Engineering an antibody Fv against a bacterial DUF1801 domain-containing protein

The surface that the antibody covered on this bacterial DUF1801 domain-containing protein was built mainly from strands and their adjoining loops. It presented aromatic and aliphatic side chains interspersed with serines, glutamines and lysines.

Target sequence: MVSVDEYLAGTSAPNREALERIRRVIKQSLPDAIEQMSYGIPGFKYQGKYLCGYAAFKNHLSFFPASNAIAELHDELAGYKLSKGTIQFTLDNQIPEPLLVKLLAVRRSEIESKK

Starting Fv: VH: QVQLPESGPRLVKPSETLSLTCSVSGESINSFGVMWTWIRQHPGKGLEWIGNILFDEIIYYSPSLKTRLTISIDTSKNQFYLRLNSATAADTAVYYCARRRFDDDDGEDDDDYKDVWGQGTTVTVSS VL: DIVMTQSPLSLPVTPGEPASISCRSSQSLLYDEDIHKLDWYLQKPGQSPQLLIYLASYRASGVPDRFSGSGSGTYFTLKISRVEAEDVGVYYCMQNYDTVFTFGQGTKVEIK

The predicted pose of the binder on its target:
């Protein structure tokens, strides 16, 4: 199994920098979250539950928050291509740190309320 | 409730492309926390994993098939597809599509852990 | 490629008695401290496979408690505490550790 560091080392320098930024925001926002690979995708668990994932592709990058986070923040995500569990972005239009923090907070609250 | 009927030609000639459709009902195919899967079972044999789609854009293939294999998704039709090029008699099998949950991803209660399979469709490759 | 090896491949059973099937992987399936990426399926005659056990030890919804899974690392066991006639079929273990999944060969359970 490839580690998160190995996955990131295998990405292009611009994509790696963008994903490392997301990685740092997650670590800063939820220091208790556990970093891991899941089905070839780097991401985090919080309190044993899925928190988020992120990845680089040929022509875009993606952030994989929980579907409720995307639904709740839909108006703030108008500039991105969305699916129920995916936010697609590009190097020219990255997800700002405050919006990443909001997405994480919605999922964190969802996890904590279901204990 | 989620249902996954498989459809496509039941008879394929050697060297032609085997093509199947999985039509998903009861759930959006771009659902969070699931993977959409193709599996096959040769006559009298065990199960063989073919490939997965995650997050409607991440696709993994069985190494033994990947040079001939394409799996794709059309979210507007709520369908995903299997194409296997250069078919041979060795590709004769029952083909299943399936929905699998990965990890504990809390959309809903018990339903998040349900594994759903189609009924299977038999494809015969013969001249 | 993770190779999955089941034993036995054929298991004749008497109703009311316990049954046990083992599954060995060519490498560890330990994903997290306590999480092993190993599922068990049952394919009853003429039916699609159905999930019995996920993450080595959790029963899927609707599965009777006479089914249990255990094991760690590279060795896993499915147990049926009291076999019933409806339990006949082929049992498969499947690893989903990384990006390539593999099934065991199957264990055919049938009434003696």
């Amino acid at each position: 199994m490839v580690s998160v560091d190995e996955y990131l080392a295998g990405t292009s320098a611009p994509n790696r920098e963008a994903l490392e930024r997301i990685r740092r925001v997650i670590k800063q926002s939820l220091p208790d979250a556990i970093e891991q690979m899941s089905y070839g995708i780097p991401g985090f668990k919080y309190q044993g539950k899925y928190l988020c994932g992120y990845a680089a592709f040929k022509n875009h990058l993606s952030f994989f928050p929980a579907s409720n986070a995307i639904a709740e923040l839909h108006d703030e995500l108008a500039g991105y291509k969305l699916s129920k569990g995916t936010i697609q972005f590009t190097l020219d239009n990255q997800i700002p740190e405050p919006l990443l923090v909001k997405l994480l907070a919605v999922r964190r609250s969802e996890i904590e309320s279901k204990k | 409730q989620v249902q996954l009927p498989e459809s496509g030609p039941r008879l394929v000639k050697p060297s032609e492309t085997l093509s199947l459709t999985c039509s998903v009902s009861g759930e959006s195919i771009n659902s969070f926390g699931v993977m959409w899967t193709w599996i096959r079972q040769h006559p009298g044999k065990g199960l063989e994993w073919i490939g997965n789609i995650l997050f409607d854009e991440i696709i993994y293939y069985s190494p033994s098939l990947k040079t001939r294999l394409t799996i794709s998704i059309d979210t507007s039709k709520n369908q995903f597809y299997l194409r296997l090029n250069s078919a041979t008699a060795a590709d004769t099998a029952v083909y299943y599509c399936a929905r699998r949950r990965f990890d504990d991803d809390d959309g809903e209660d018990d339903d998040d852990y349900k594994d759903v399979w189609g009924q299977g469709t038999t494809v015969t490759v013969s001249s | 490629d993770i190779v999955m090896t089941q034993s036995p491949l054929s298991l004749p059973v008497t109703p009311g008695e316990p049954a046990s099937i083992s599954c060995r992987s060519s490498q560890s399936l330990l994903y997290d401290e306590d999480i092993h990426k190993l599922d068990w399926y049952l394919q009853k005659p003429g039916q699609s496979p159905q999930l019995l056990i996920y993450l080595a030890s959790y029963r899927a919804s609707g599965v009777p408690d006479r089914f249990s899974g255990s094991g760690s690392g590279t060795y896993f066991t499915l147990k049926i505490s009291r076999v019933e006639a409806e339990d006949v079929g082929v049992y498969y273990c499947m690893q989903n550790y990384d990006t390539v999944f593999t099934f065991g060969q199957g264990t055919k359970v049938e009434i003696k």

Nothing was measured: the complexes were predicted, and each effect on binding was estimated from a computed assessment of the interface. Residues are numbered sequentially along each chain, without an antibody numbering scheme.

In the starting model, residues from both antibody chains gathered around target Y39. Heavy-chain CDR-H2 lay against target I41, F57, H60 and F64, while the light chain covered target M1 and Q36 to S38. Each variant was made from the best design so far, called the reference, and compared with it.

(1) Light-chain V100P made predicted binding much weaker. Neither valine nor proline at this CDR-L3 position made steady contact with the target, yet the pose shifted and heavy-chain E57 lost its hydrogen bonds to target H60 and S62. Proline restricts the backbone and lacks an amide hydrogen, so it may have acted indirectly by reshaping the loop. The starting design remained the reference.

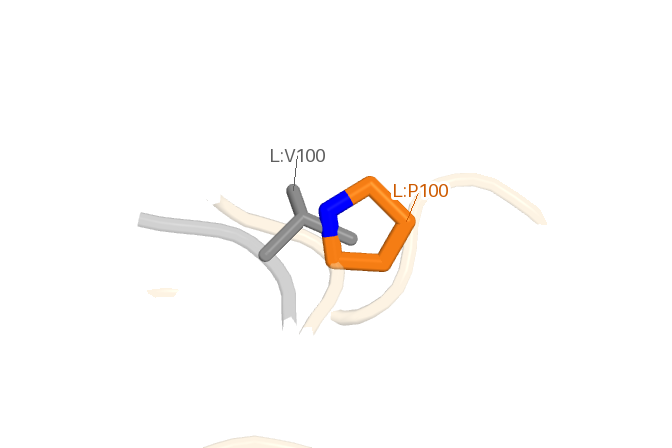
Light-chain V100P, with the old binder laid onto the new pose, the old side chain gray and the new one orange; target residues, blue in other close-ups, are too distant to appear. Each close-up shows one of several predicted models, with close polar atoms joined by dashes; a bond that most other predictions lack is treated as absent in the text.

(2) With light-chain K37R, predicted binding was stronger. The CDR-L1 lysine had formed a hydrogen bond to target Y39, whereas arginine bonded to target S38 and rested against Y39. Its broad, flat guanidinium group can donate hydrogen bonds while lying against an aromatic ring, which probably suited these neighbors. This variant became the reference.

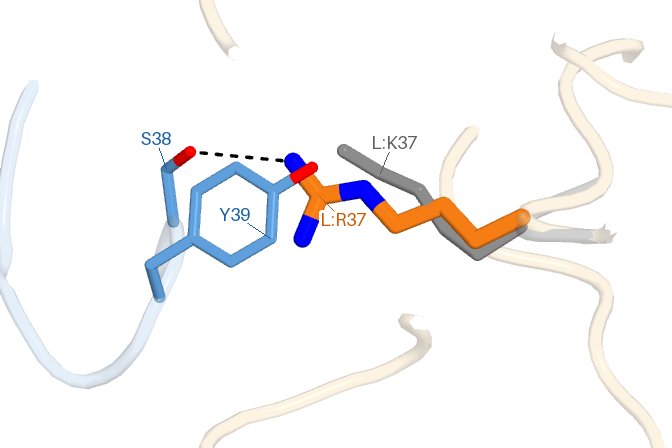
Light-chain K37R beside target S38 and Y39.

(3) Light-chain Y31R came out behind in the prediction. The CDR-L1 tyrosine had lain across target M1, Q36, M37 and S38, with hydrogen bonds to Q36 and the M37 backbone. Arginine retained only the M1 contact and the backbone bond. Light-chain R37 also lost its bond to target S38 and sat near the like charge of target K45. Reduced packing and charge repulsion may both have contributed, and tyrosine was kept.

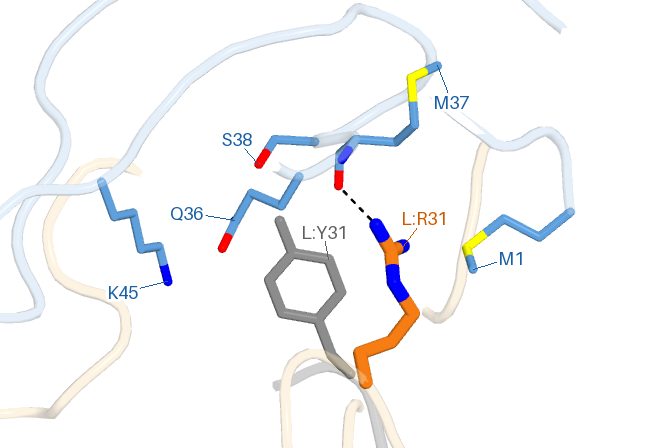
Light-chain Y31R with target M1, Q36, M37, S38 and K45.

(4) Predicted binding was far weaker after light-chain Y97D. The CDR-L3 tyrosine had rested on target M1, which aspartate only grazed, and light-chain Y31 also lost its packing against target M1 and Q36. A short, charged side chain was probably a poor replacement for a ring beside methionine. The substitution was discarded.

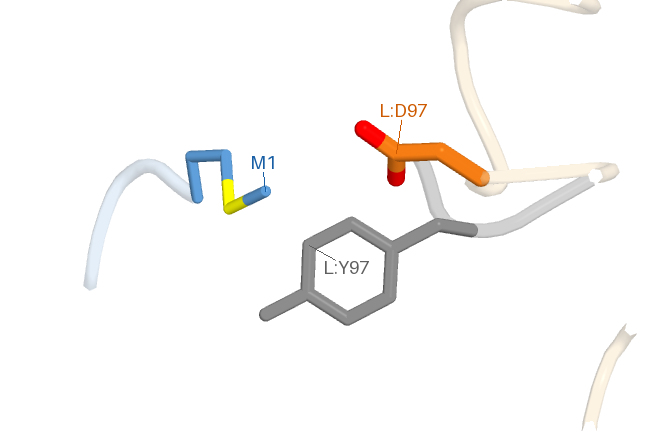
Light-chain Y97D next to target M1.

(5) Heavy-chain F55V came out ahead in the prediction. Phenylalanine in CDR-H2 had contacted target Y50 and F64, while valine reached only F64. The pose shifted: heavy-chain F32 left target A66 and S67, met F64 and formed a backbone-to-backbone hydrogen bond with target K84, which heavy-chain S31 now touched as well. The smaller side chain may have given CDR-H1 room to settle against the target. The new reference carried this change together with light-chain K37R.

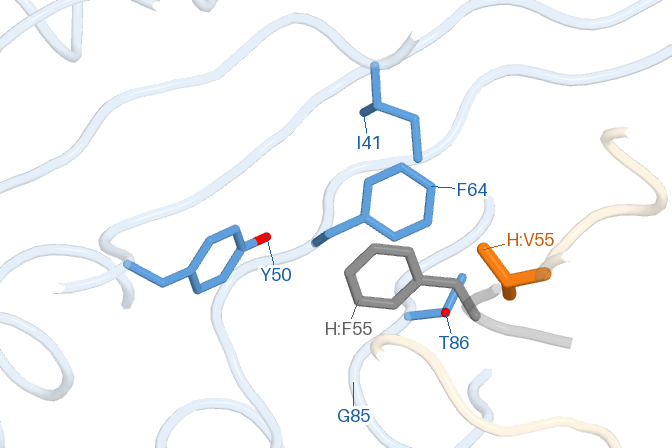
Heavy-chain F55V among target I41, Y50, F64, G85 and T86.

(6) Heavy-chain D105E left predicted binding essentially unchanged. The CDR-H3 aspartate had contacted target K49, bonded to the Y50 backbone and formed salt bridges with R107 and K114. Glutamate merely brushed target K45, G48 and K49, although light-chain Y31 gained contact with target S38. The contacts do not explain why these losses cost so little. Aspartate stayed in the reference.

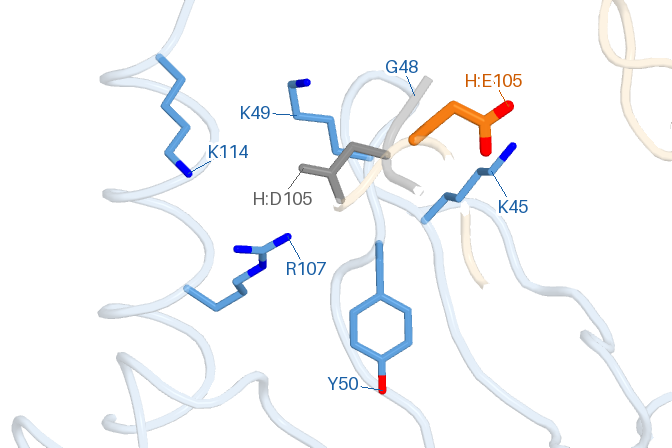
Heavy-chain D105E with target K45, G48, K49, Y50, R107 and K114.

(7) Heavy-chain F32R/M35P/D106N with light-chain Y97S fell far behind in the prediction. The variant could not be placed reliably on the target, so its contacts were unknown. In the reference, heavy-chain F32 had engaged target Y50, F64, K84 and G85, heavy-chain M35 had touched target Y39, and light-chain Y97 had met target M1. Heavy-chain D106 had no steady partner. Losing several nonpolar side chains was a plausible cause, but no single substitution could be blamed, and none was kept.

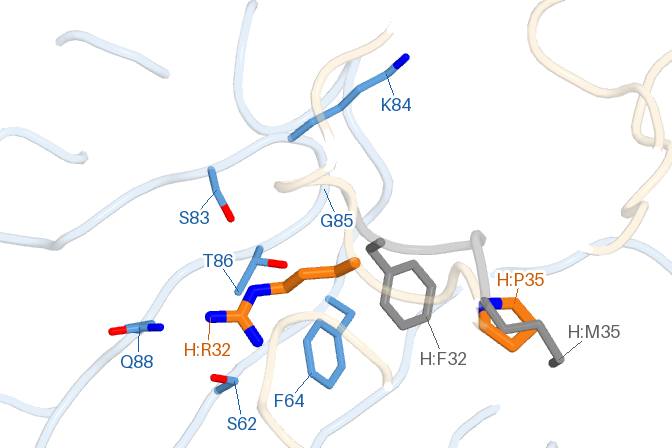
Heavy-chain F32R/M35P, with the variant laid onto the earlier pose, near target S62, F64, S83 to T86 and Q88.

(8) Heavy-chain N30L gave much weaker predicted binding. Both asparagine and leucine in CDR-H1 only skimmed target S83 and K84, so the local contacts offered no explanation. Changes appeared in CDR-H2, where heavy-chain D56 lost contact with target F57 and H60 and its hydrogen bond to S62, while heavy-chain V55 and E57 moved against target F57. Leucine may have disturbed the arrangement of the adjacent loops. Asparagine was retained.

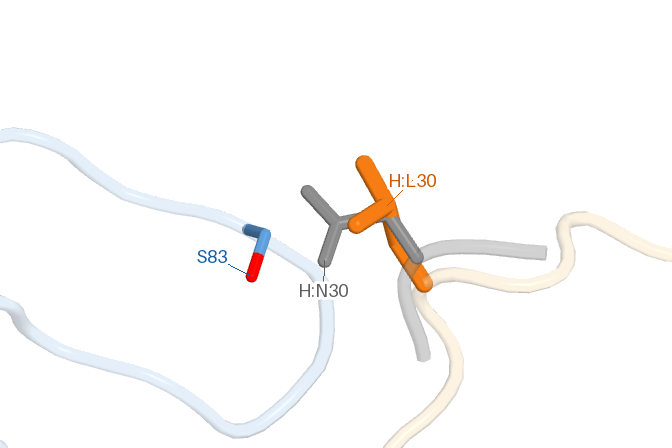
Heavy-chain N30L near target S83.

(9) Combining heavy-chain Y60K/F102W with light-chain D32W/N96S greatly weakened predicted binding. Both tryptophans found new partners, heavy-chain W102 adding target I41 and light-chain W32 lying against target Q36, K45 and G48. However, the salt bridge from light-chain D32 to target K45 disappeared, as did the hydrogen bonds from heavy-chain Y60 and light-chain N96 to target Y39. The pose shifted, and heavy-chain F32 lost its backbone bond to target K84. The added packing apparently could not offset these changes, whose effects were not separated. The reference was unchanged.

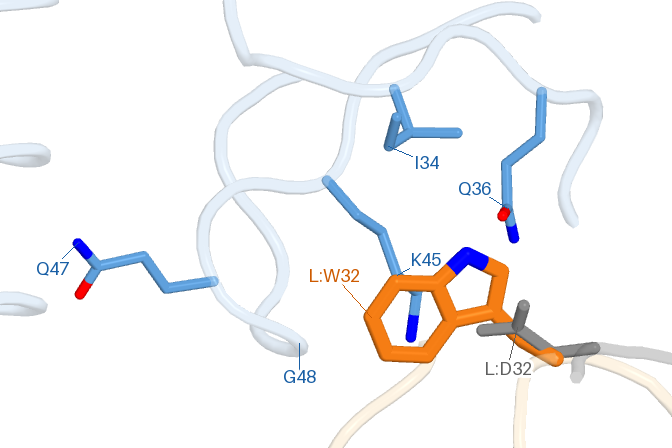
Light-chain D32W with target I34, Q36, K45, Q47 and G48.

(10) Heavy-chain I29V/Y60F with light-chain H36N/R37K came out far behind in the prediction. Heavy-chain F60 still touched target Y39 but, lacking a hydroxyl, no longer bonded to its backbone. Light-chain K37 kept a hydrogen bond to target Y39 while losing arginine's packing there and its bond to target S38. Heavy-chain position 29 and light-chain position 36 had no steady target contact before or after, though they could have influenced loop shape. The set was not carried forward.

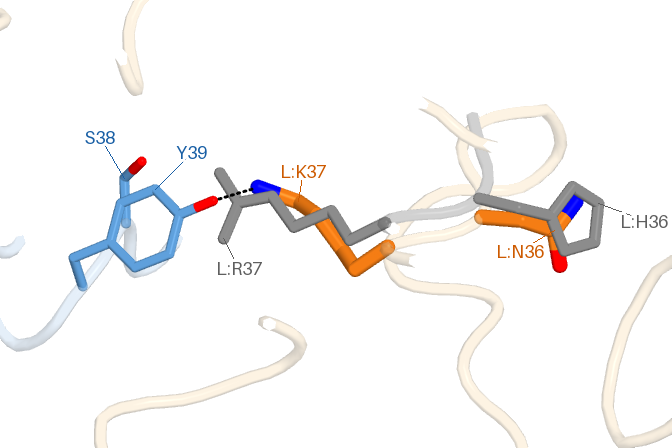
Light-chain H36N/R37K with target S38 and Y39.

(11) Light-chain R37K alone made predicted binding weaker. Lysine again bonded to target Y39 without lying against it or bonding to S38, supporting the interpretation of variant 2. The decline was smaller than in variant 10, which suggested that the other substitutions there had added to the damage. Arginine was kept.

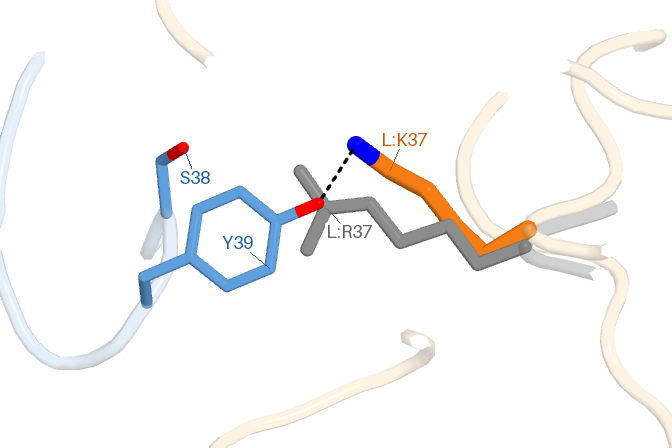
Light-chain R37K beside target S38 and Y39.

(12) For heavy-chain F32N with light-chain Y31V/T99A/F101R, predicted binding was far weaker. No dependable model of the complex emerged. The substitutions removed the heavy-chain ring that met target Y50 and F64, the light-chain ring that met target M1 and M37, and CDR-L3 side chains that flanked target Y39. Stripping several patches together probably left too little to hold the pose, although individual effects could not be assigned. The reference stood.

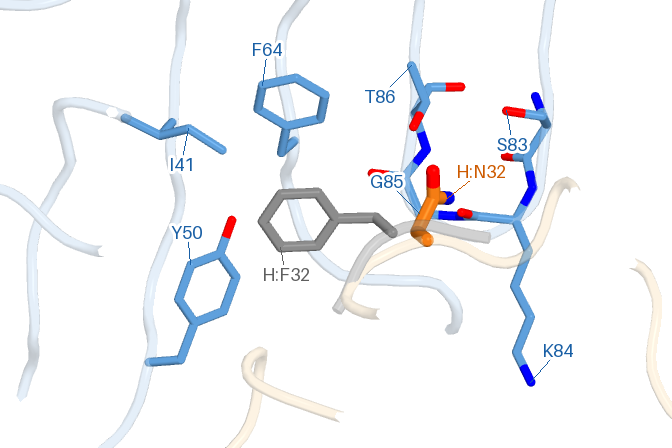
Heavy-chain F32N, with the variant laid onto the earlier pose, near target I41, Y50, F64 and S83 to T86.

(13) Heavy-chain S31T/M35I with light-chain D32S/N96H strengthened predicted binding. Heavy-chain T31 and I35 preserved the contacts with target K84 and Y39, respectively, and light-chain H96 still formed a hydrogen bond to target Y39. Light-chain S32 gave up the salt bridge to target K45 and only grazed Q36, while heavy-chain D104 came against target K45. Light-chain Y31 gained contact with target S38, and heavy-chain Y60 lost its hold on target Y39. The branched threonine and isoleucine or the histidine ring may have fitted existing sites more closely, but the gain could be credited only to the set. This variant became the reference.

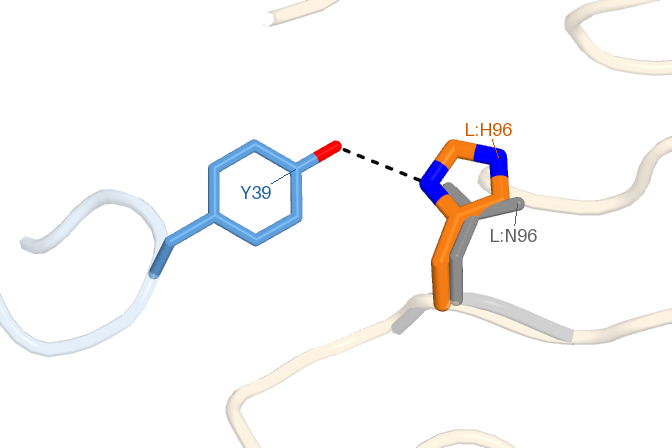
Light-chain N96H beside target Y39.

(14) Heavy-chain D56P finished about level with the reference in the prediction. The CDR-H2 aspartate had touched target F57 and formed hydrogen bonds to S62 and Q88. Proline lost those bonds but nestled against target F57, H60 and F64, so nonpolar contact may have compensated for the polar interactions. Aspartate was retained.

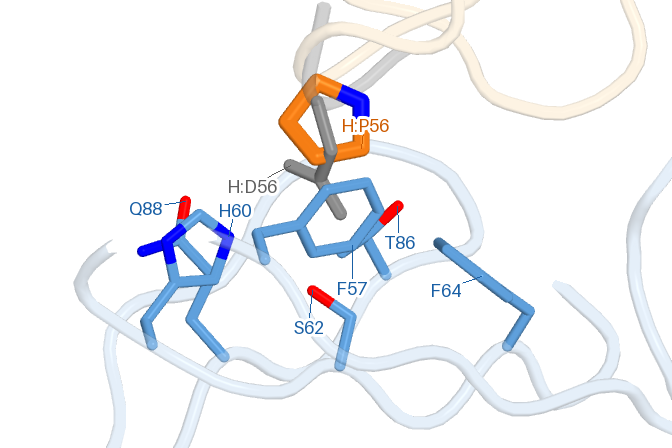
Heavy-chain D56P among target F57, H60, S62, F64, T86 and Q88.

(15) With heavy-chain E108V, predicted binding was about the same. The CDR-H3 glutamate had formed a hydrogen bond to target S67, whereas valine made only glancing contact with target S67 and K84. The bond may have been worth little because water can satisfy the same groups. The substitution was not adopted.

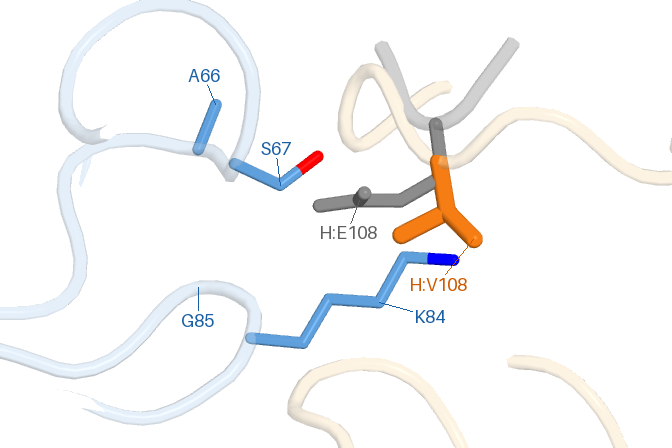
Heavy-chain E108V with target A66, S67, K84 and G85.

The best design overall was variant 13, which differed from the start by heavy-chain S31T/M35I/F55V and light-chain D32S/K37R/N96H. Its predicted binding was much stronger than that of the starting Fv, and its interface was modelled with confidence.

Final Fv: VH: QVQLPESGPRLVKPSETLSLTCSVSGESINTFGVIWTWIRQHPGKGLEWIGNILVDEIIYYSPSLKTRLTISIDTSKNQFYLRLNSATAADTAVYYCARRRFDDDDGEDDDDYKDVWGQGTTVTVSS VL: DIVMTQSPLSLPVTPGEPASISCRSSQSLLYSEDIHRLDWYLQKPGQSPQLLIYLASYRASGVPDRFSGSGSGTYFTLKISRVEAEDVGVYYCMQHYDTVFTFGQGTKVEIK

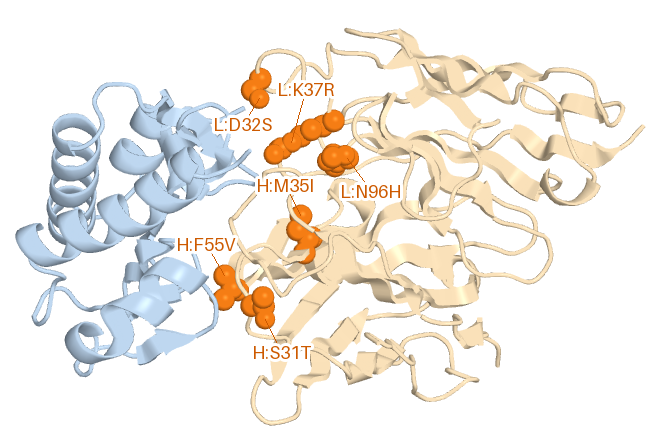
The whole final complex, with the target pale blue, the binder pale orange and side chains that differ from the start shown as orange spheres.

The predictions favored a binder that surrounded target Y39 with packing from heavy-chain I35 and F102 and light-chain T99 and F101, plus a hydrogen bond from light-chain H96. Those roles were read from the models without being tested singly. The clearest preference at this site was for arginine over lysine at light-chain position 37, where it engaged both target S38 and Y39. Over target M1 and Q36 to S38, tyrosines at light-chain positions 31 and 97 were favored over the charged replacements tried. At target F64, the preferred arrangement paired a small hydrophobic residue at heavy-chain position 55 with the ring of heavy-chain F32, whose backbone bonded to target K84.

Acidic CDR-H3 residues faced target K45, K49 and R107, but some polar contacts were dispensable, since heavy-chain positions 56, 105 and 108 each tolerated the substitution tried. The predictions argued against removing several aromatic contacts at once, and against proline at light-chain position 100 or leucine at heavy-chain position 30, even though those positions made little or no direct contact with the target.